# Side-chain chemistry of a minibinder against TusC

A binder at this site on TusC, a DsrF/TusC-family component of a gammaproteobacterial sulfur relay complex, faced a mixed surface. Aliphatic and aromatic side chains lay beside charged ones on a helix, while neighboring strands offered tyrosines and backbone hydrogen-bonding groups. The chemical problem was to cover nonpolar surface without leaving polar groups short of partners.

Target sequence: MSTLIYLSSSPYSSTTIKEALDLALVFGTFGQDIRLAVTGEALALLIDNQTPNARQGKHLHKLLDGLEFYDIEQIYIKQDEIPAATSLWSGVTALDSEEWLNMLNQHQYIYRF

Starting binder, 63 residues: SKELEAQLKELVPKMPRKIREGKRMERETSSGKKKRFYRDEWKKLTRLGRVLKKIYLRVRAAN

A model of the two together, with the target as the first chain:
């Protein structure tokens, strides 16, 4: 009965990622088992940027901070996509390639954004 | 996705009920701090309810 929200598009080129995060909060409000996977261009969402020149980034981090209050604590990234010298938002679990595939196969529903 | 549309369709009418419950909790609470907490909660739910309806209509139109 678990649902995965799979984020791969840029958070700064459209409102798609913000809408996906709001959707996760809606599912969490109703107590559904909702998890996130973040890969590709969507990793920009997780970068801890100390010099933001975009209000979108600050707003998106507020949404991320809210996830734990809705019991959304399973947020996955690929280990080999982690930038070596970059600080990431702290609430993620890094998975290797086998763990990533196993994680995907554990979800009844996967919604891609 | 048809699965997503179905999930959202079931949730859309449930959100107004949650919001009304939150407003009742704010009204019935006499402590200023607790009252503000409940107000903040139903305001968040109100925003999420608008998002839910907007996403549902977009998903339905795309299917």
């Amino acid at each position: 009965m678990s649902t995965l929200i799979y984020l791969s598009s840029s958070p700064y080129s459209s409102t798609t990622i913000k809408e996906a995060l709001d959707l996760a909060l809606v599912f969490g409000t109703f107590g559904q088992d909702i998890r996130l996977a973040v890969t590709g261009e969507a990793l920009a969402l997780l970068i801890d940027n100390q010099t933001p020149n975009a209000r979108q980034g600050k707003h998106l981090h507020k949404l991320l901070d809210g996830l734990e209050f809705y019991d959304i604590e399973q947020i996955y990234i690929k280990q080999d996509e982690i930038p070596a010298a970059t600080s990431l938002w702290s609430g993620v679990t890094a998975l290797d390639s086998e763990e990533w595939l196993n994680m995907l196969n554990q979800h009844q529903y996967i919604y891609r954004f | 996705s048809k699965e997503l549309e179905a999930q959202l369709k079931e949730l859309v009418p449930k959100m107004p009920r949650k919001i009304r419950e939150g407003k009742r909790m704010e009204r019935e609470t006499s402590s200023g701090k607790k009252k503000r907490f409940y107000r903040d909660e139903w305001k968040k739910l109100t925003r999420l309810g608008r998002v839910l309806k907007k996403i549902y209509l977009r998903v339905r139109a795309a299917n």

All structures and binding effects described here were predicted by computation, and none was measured. Each variant was compared with the parent sequence, meaning the best design up to that point, and its substitutions were carried forward only where stated. Residues belong to the binder unless marked as the target's.

## 1. Positions 11 and 18

In the first helix, leucine 11 was changed to methionine and lysine 18 to tryptophan. Leu11 had rested against target Phe27 and Phe30, and Lys18 against target Thr29 and Phe30. Predicted affinity decreased sharply, and no reliable binding geometry emerged. The bulky indole or the more flexible methionine may have spoiled the fit around target Phe30.

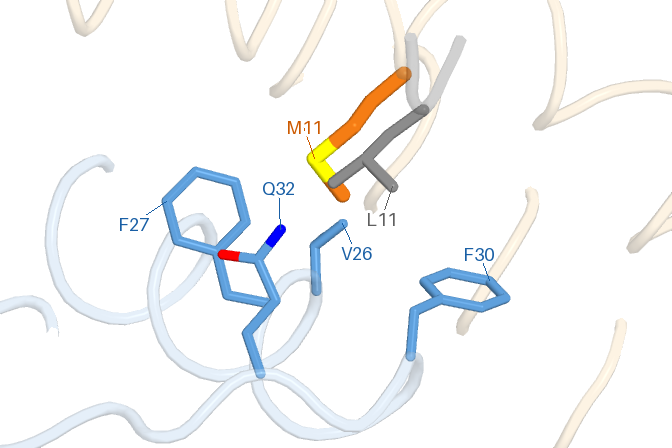
Leucine 11 to methionine near target Phe27 and Phe30, with the old side chain gray, the new one orange and target residues blue. Here and below, any dashes link polar atoms that lie close in one sampled model; the description keeps to bonds found in a majority of the models.

## 2. Positions 18 and 48

This variant changed lysine 18 to methionine and leucine 48 to methionine. Lys18 had touched target Thr29 and Phe30, while Leu48, in the second helix, had covered target Leu25 and Val26. It was predicted to bind much more weakly and could not be placed with confidence. Nonpolar character alone was apparently not enough.

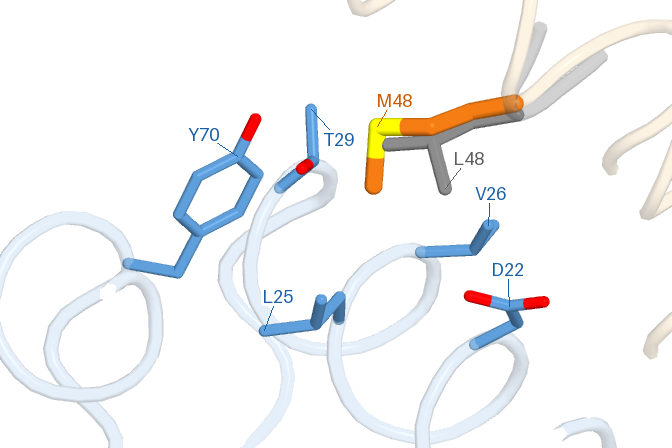
Leucine 48 to methionine beside target Leu25 and Val26.

## 3. Positions 3 and 11

Glutamate 3 to aspartate shortened a side chain touching target Tyr109, and leucine 11 to arginine replaced one touching target Phe27 and Phe30. Together they were predicted to destabilize the complex severely, leaving its arrangement uncertain. Burying a charge against the phenylalanines was a plausible cost.

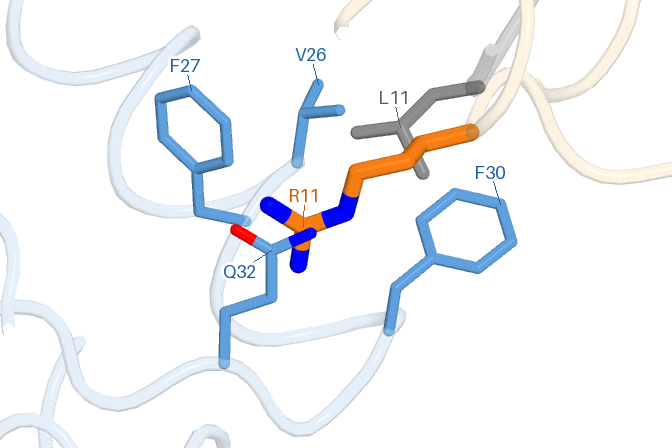
Leucine 11 to arginine, overlaid on the parent's pose near target Phe27 and Phe30.

## 4. Positions 35, 47 and 53

The substitutions were lysine 35 to arginine, arginine 47 to lysine and lysine 53 to leucine. Only Arg47 had steadily engaged the target, forming a salt bridge with its Asp22 close to its Lys18. Predicted affinity decreased. Lys47 lost the bridge but stayed near the positive target Lys18, and Ile55 lost contact with target Glu19. Repulsion without compensating attraction probably contributed.

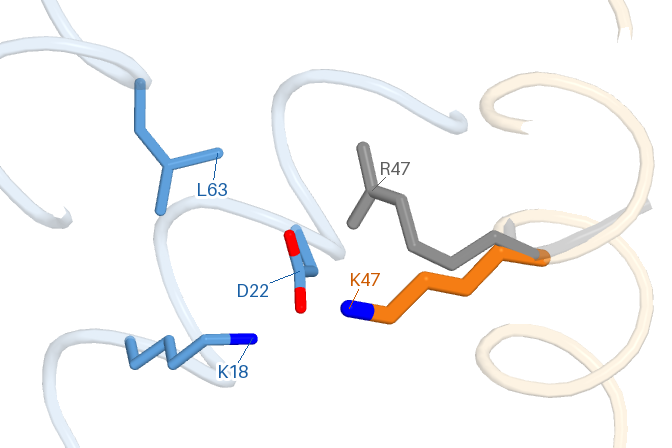
Arginine 47 to lysine beside target Lys18 and Asp22.

## 5. Positions 3 and 4

Glutamate 3 to proline was paired with leucine 4 to lysine. Glu3 had lain against target Tyr109, and Leu4 against target Phe27 and Tyr111. The variant was far inferior by the score and had no dependable placement. A charge beside those aromatic rings may have been unfavorable, although the two effects were not separated.

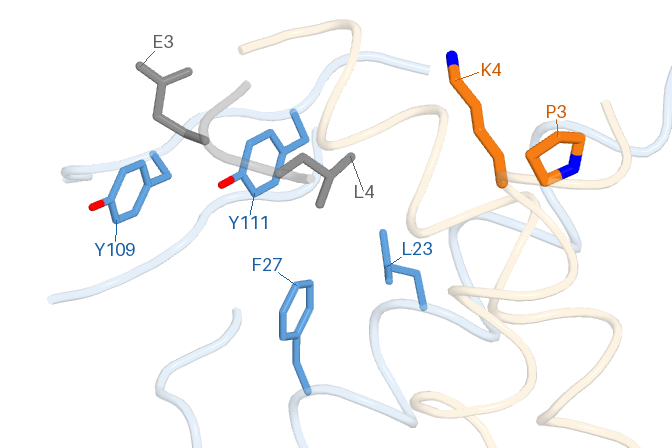
Leucine 4 to lysine and glutamate 3 to proline, overlaid on the parent's pose near target Phe27, Tyr109 and Tyr111.

## 6. Positions 3 and 11

Glutamate 3, beside target Tyr109, went to asparagine, and leucine 11, on target Phe27 and Phe30, to phenylalanine. Predicted affinity was essentially unchanged, and the parent sequence stayed. Both new residues kept those contacts, and Phe11 also reached target Gln32. The aromatic patch seemed to accommodate a larger hydrophobic partner.

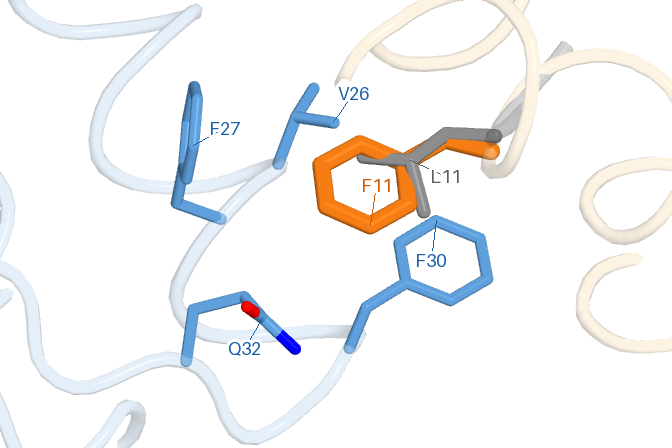
Leucine 11 to phenylalanine among target Phe27, Phe30 and Gln32.

## 7. Positions 18, 47 and 58

This variant combined lysine 18 to arginine, arginine 47 to proline and arginine 58 to glutamate. Lys18 had touched target Thr29 and Phe30, while Arg47 and Arg58 had formed salt bridges with target Asp22 and Glu19, respectively. Predicted affinity decreased steeply, with no credible bound arrangement. Proline probably disturbed the second helix, and Glu58 may have repelled target Glu19.

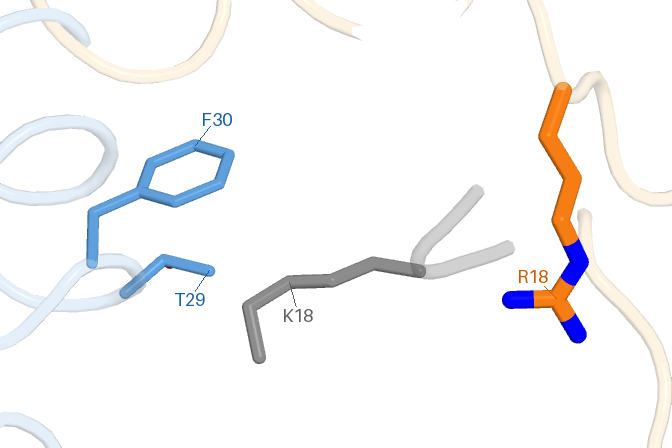
Binder lysine 18 to arginine, overlaid on the parent's pose near target Thr29 and Phe30.

## 8. Positions 3 and 14

Glutamate 3 to proline and lysine 14 to arginine altered residues touching target Tyr109 and Phe30, respectively. The variant was predicted to bind more tightly and became the parent sequence. Both contacts persisted, and Lys44 now leaned on target Tyr70. Proline is often tolerated in a helix's first turn and may have offered the tyrosine a rigid nonpolar face, though Arg14 could also have contributed.

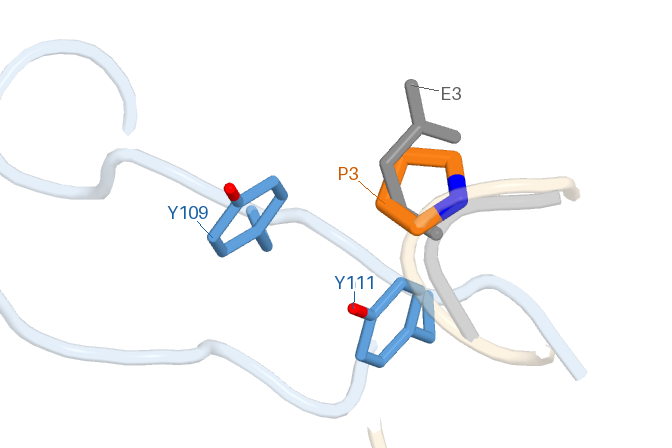
Glutamate 3 to proline beside target Tyr109 and Tyr111.

## 9. Positions 41 and 47

Glutamate 41, which grazed target Phe69 and Tyr70, was changed to alanine, and arginine 47, paired with target Asp22, to asparagine. The result was inferior by the score. Neither new residue held a steady contact, Lys44 left target Tyr70, and Leu48 left target Asp22. Short, neutral asparagine probably could not make up for the lost salt bridge.

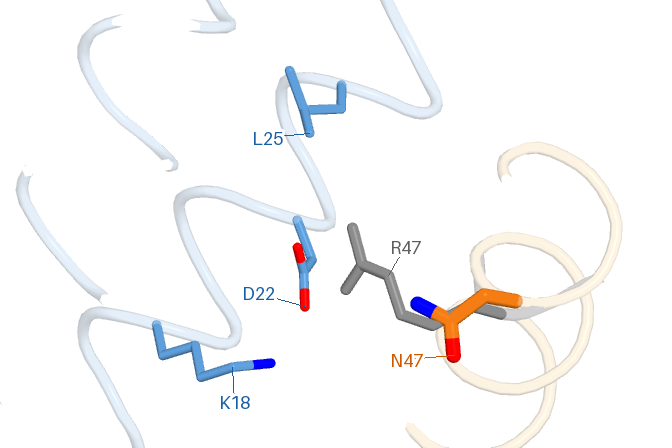
Arginine 47 to asparagine near target Lys18, Asp22 and Leu25.

## 10. Positions 4 and 48

Leucine 4 to alanine accompanied leucine 48 to tyrosine. Leu4 had met target Tyr111 through packing and a backbone hydrogen bond, and Leu48 had sat against target Asp22, Leu25 and Val26. The pair was predicted to destabilize the complex greatly, and the binder's position became uncertain. Alanine may have covered too little surface, or tyrosine may have crowded the target helix.

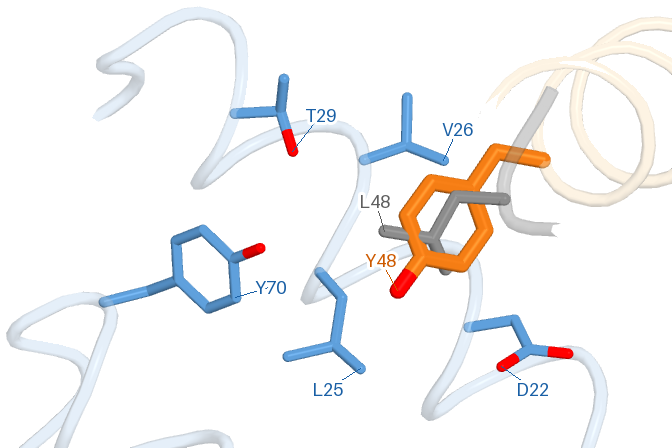
Leucine 48 to tyrosine near target Asp22, Leu25 and Val26.

## 11. Positions 8, 14 and 55

The substitutions were leucine 8 to phenylalanine, arginine 14 to histidine and isoleucine 55 to valine. Leu8 had touched target Phe27, Arg14 target Phe30, and Ile55 target Glu19 and Leu23. The variant was predicted to bind far more weakly, without a well-defined complex. Resizing three packing residues at once may have disrupted the fit of both helices.

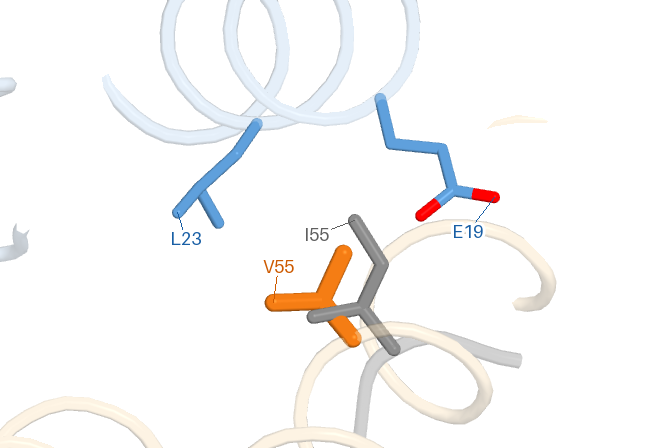
Isoleucine 55 to valine beside target Glu19 and Leu23.

## 12. Positions 14 and 47

Arginine 14, on target Phe30, went to asparagine, and arginine 47, bridged to target Asp22, to histidine. Predicted affinity decreased. Asn14 still met target Phe30, but His47 only brushed target Asp22. Histidine is shorter and mostly neutral, so the missing ion pair was the likelier cause.

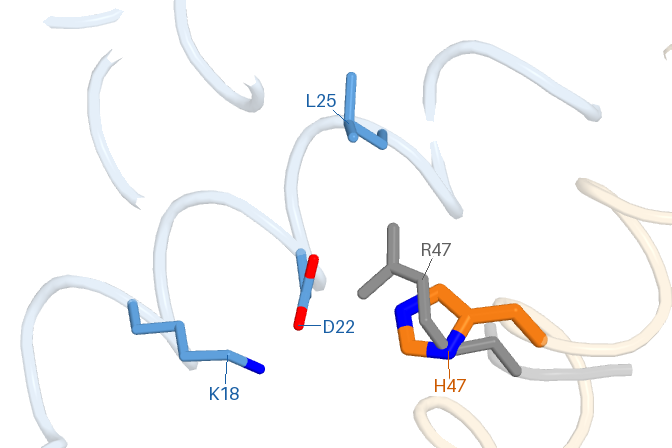
Arginine 47 to histidine near target Lys18 and Asp22.

## 13. Positions 11, 47 and 48

Leucine 11 to phenylalanine came with arginine 47 to histidine and leucine 48 to phenylalanine. Leu11 had covered target Phe27 and Phe30, Arg47 had paired with target Asp22, and Leu48 had touched target Asp22, Leu25 and Val26. By the score, this variant was inferior. Phe11 added target Gln32, Phe48 traded target Asp22 for target Tyr70, and His47 hydrogen-bonded to target Asp22. Packing was lost between Gln7 and target Tyr111 and between Lys44 and target Tyr70. The new contacts apparently did not repay these losses and that of the salt bridge.

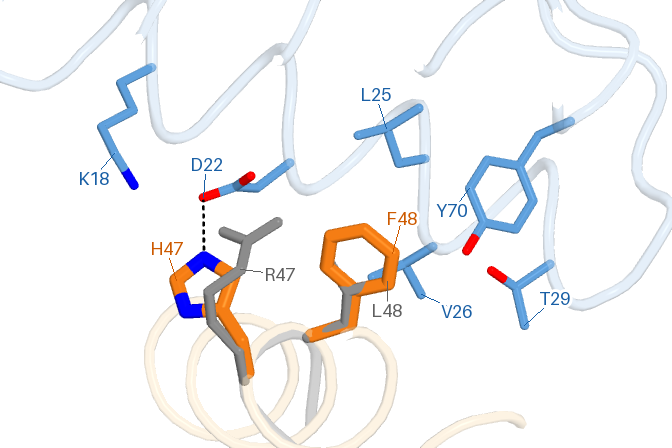
Leucine 48 to phenylalanine and arginine 47 to histidine near target Asp22, Leu25, Val26 and Tyr70.

## 14. Positions 44 and 54

Lysine 44, resting on target Tyr70, was changed to glutamate, and lysine 54, salt-bridged to target Glu19, to arginine. These substitutions were predicted to stabilize the complex, and both were carried forward. Glu44 only skimmed target Leu25 and Tyr70, while Arg54 kept the bridge. Arginine can engage a carboxylate through two hydrogen bonds, but the contacts did not clearly explain the gain.

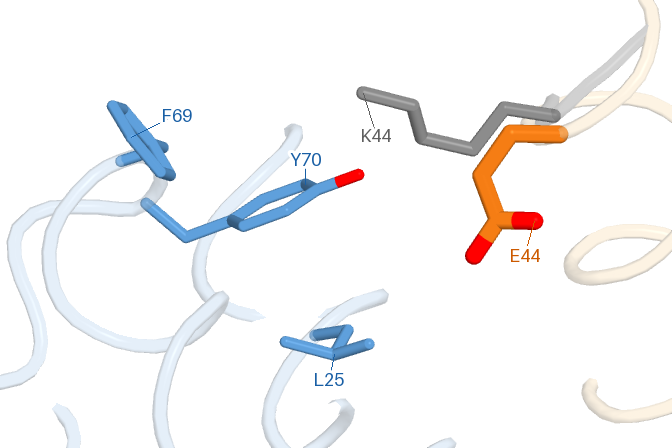
Lysine 44 to glutamate near target Leu25, Phe69 and Tyr70.

## 15. Positions 4, 14 and 60

This variant changed leucine 4 to glutamine, arginine 14 to lysine and arginine 60 to lysine. Leu4 had touched target Phe27 and Tyr111, with a backbone hydrogen bond to the latter. Arg14 had touched target Phe30, and Arg60 had no steady partner. Predicted affinity increased, and the variant became the parent sequence.

Gln4 kept both interactions with target Tyr111 and added a hydrogen bond to the backbone of target Ile110. Gln7 gained a hydrogen bond to target Thr3 and contact with target Tyr109, while Leu8 shifted from target Phe27 to target Tyr111. Contacts at positions 14 and 60 were unchanged, so better polar pairing with the strands was a likely, though not isolated, cause.

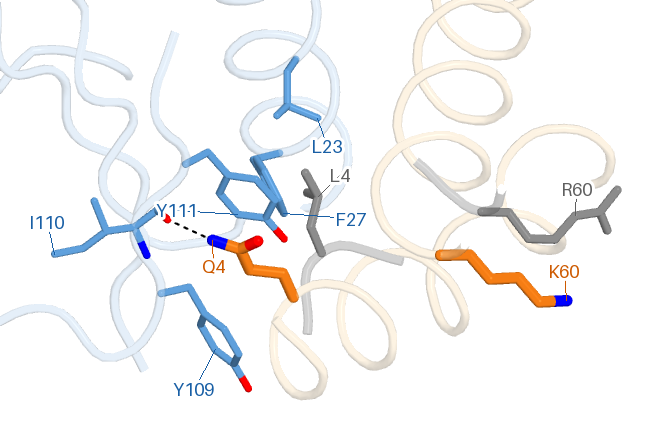
Leucine 4 to glutamine and arginine 60 to lysine, shown with target Phe27, Tyr109, Ile110 and Tyr111.

## 16. Positions 44 and 54

Glutamate 44, in marginal contact with target Leu25 and Tyr70, went to phenylalanine, and arginine 54, paired with target Glu19, to lysine. The variant was predicted to bind more weakly. Phe44 settled against target Leu25 and Tyr70, Lys54 kept the bridge, and both Lys54 and Val51 packed against target Glu19. These added contacts left the decline unexplained.

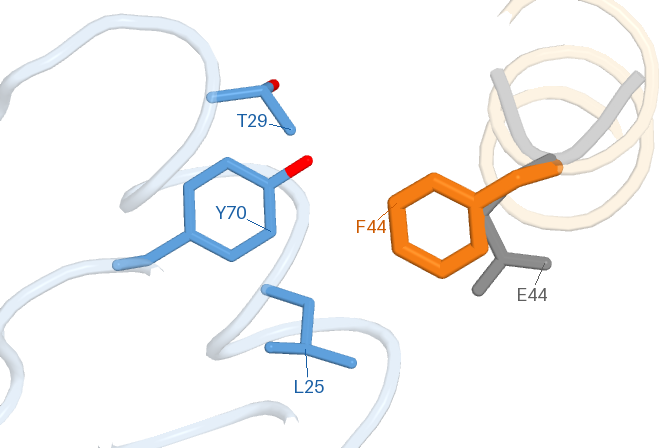
Glutamate 44 to phenylalanine near target Leu25, Thr29 and Tyr70.

## 17. Positions 11 and 54

Leucine 11 to serine and arginine 54 to glutamine replaced a partner of target Phe27 and Phe30 and a partner of target Glu19, respectively. Predicted affinity decreased greatly, and no trustworthy placement remained. Small, polar serine probably left the rings uncovered, and neutral glutamine could not form a salt bridge.

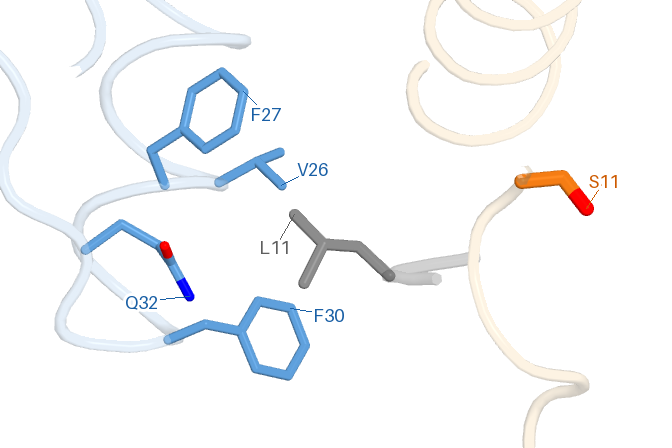
Leucine 11 to serine, overlaid on the parent's pose near target Phe27 and Phe30.

## The resulting design

Variant 15 was the best overall and was far superior to the start by the score. It differed from the start at Pro3, Gln4, Glu44, Arg54 and Lys60, position 14 having returned to lysine.

Final sequence: SKPQEAQLKELVPKMPRKIREGKRMERETSSGKKKRFYRDEWKELTRLGRVLKRIYLRVKAAN

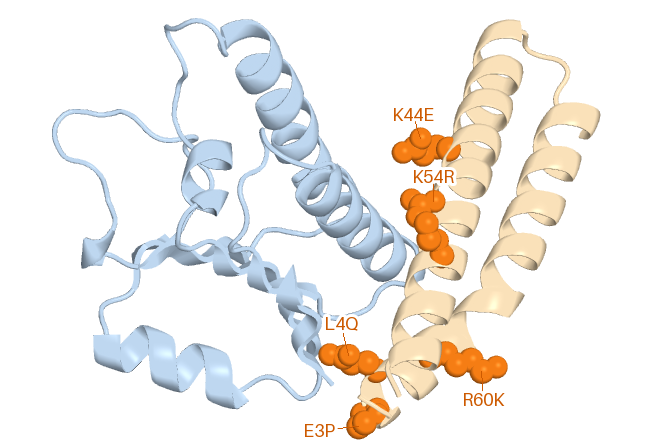
The final complex, with the target pale blue, the binder pale orange and side chains that differ from the start as orange spheres.

## What the predictions favored

Because substitutions always came in groups, preferences at single positions were inferences. Along the target's strands, the predictions favored Pro3 against target Tyr109, with hydrogen-bonding glutamines at positions 4 and 7 and Leu8 on target Tyr111. Target Phe27 and Phe30 suited leucine or phenylalanine at position 11, with Lys14, Met15 and Lys18 also surrounding target Phe30.

On the binder's second helix, the favored design laid aliphatic Leu48, Val51, Leu52 and Ile55 along the target helix. Long, positive side chains met the acidic groups, with Arg47 reaching target Asp22, and Arg54 and Arg58 reaching target Glu19.

The predictions disfavored every variant that replaced binder Lys18, Arg47 or Leu48, as well as those with methionine, arginine or serine at position 11, or lysine or alanine at position 4. Variants that added aromatic contacts at positions 11, 44 or 48 brought no increase in predicted affinity.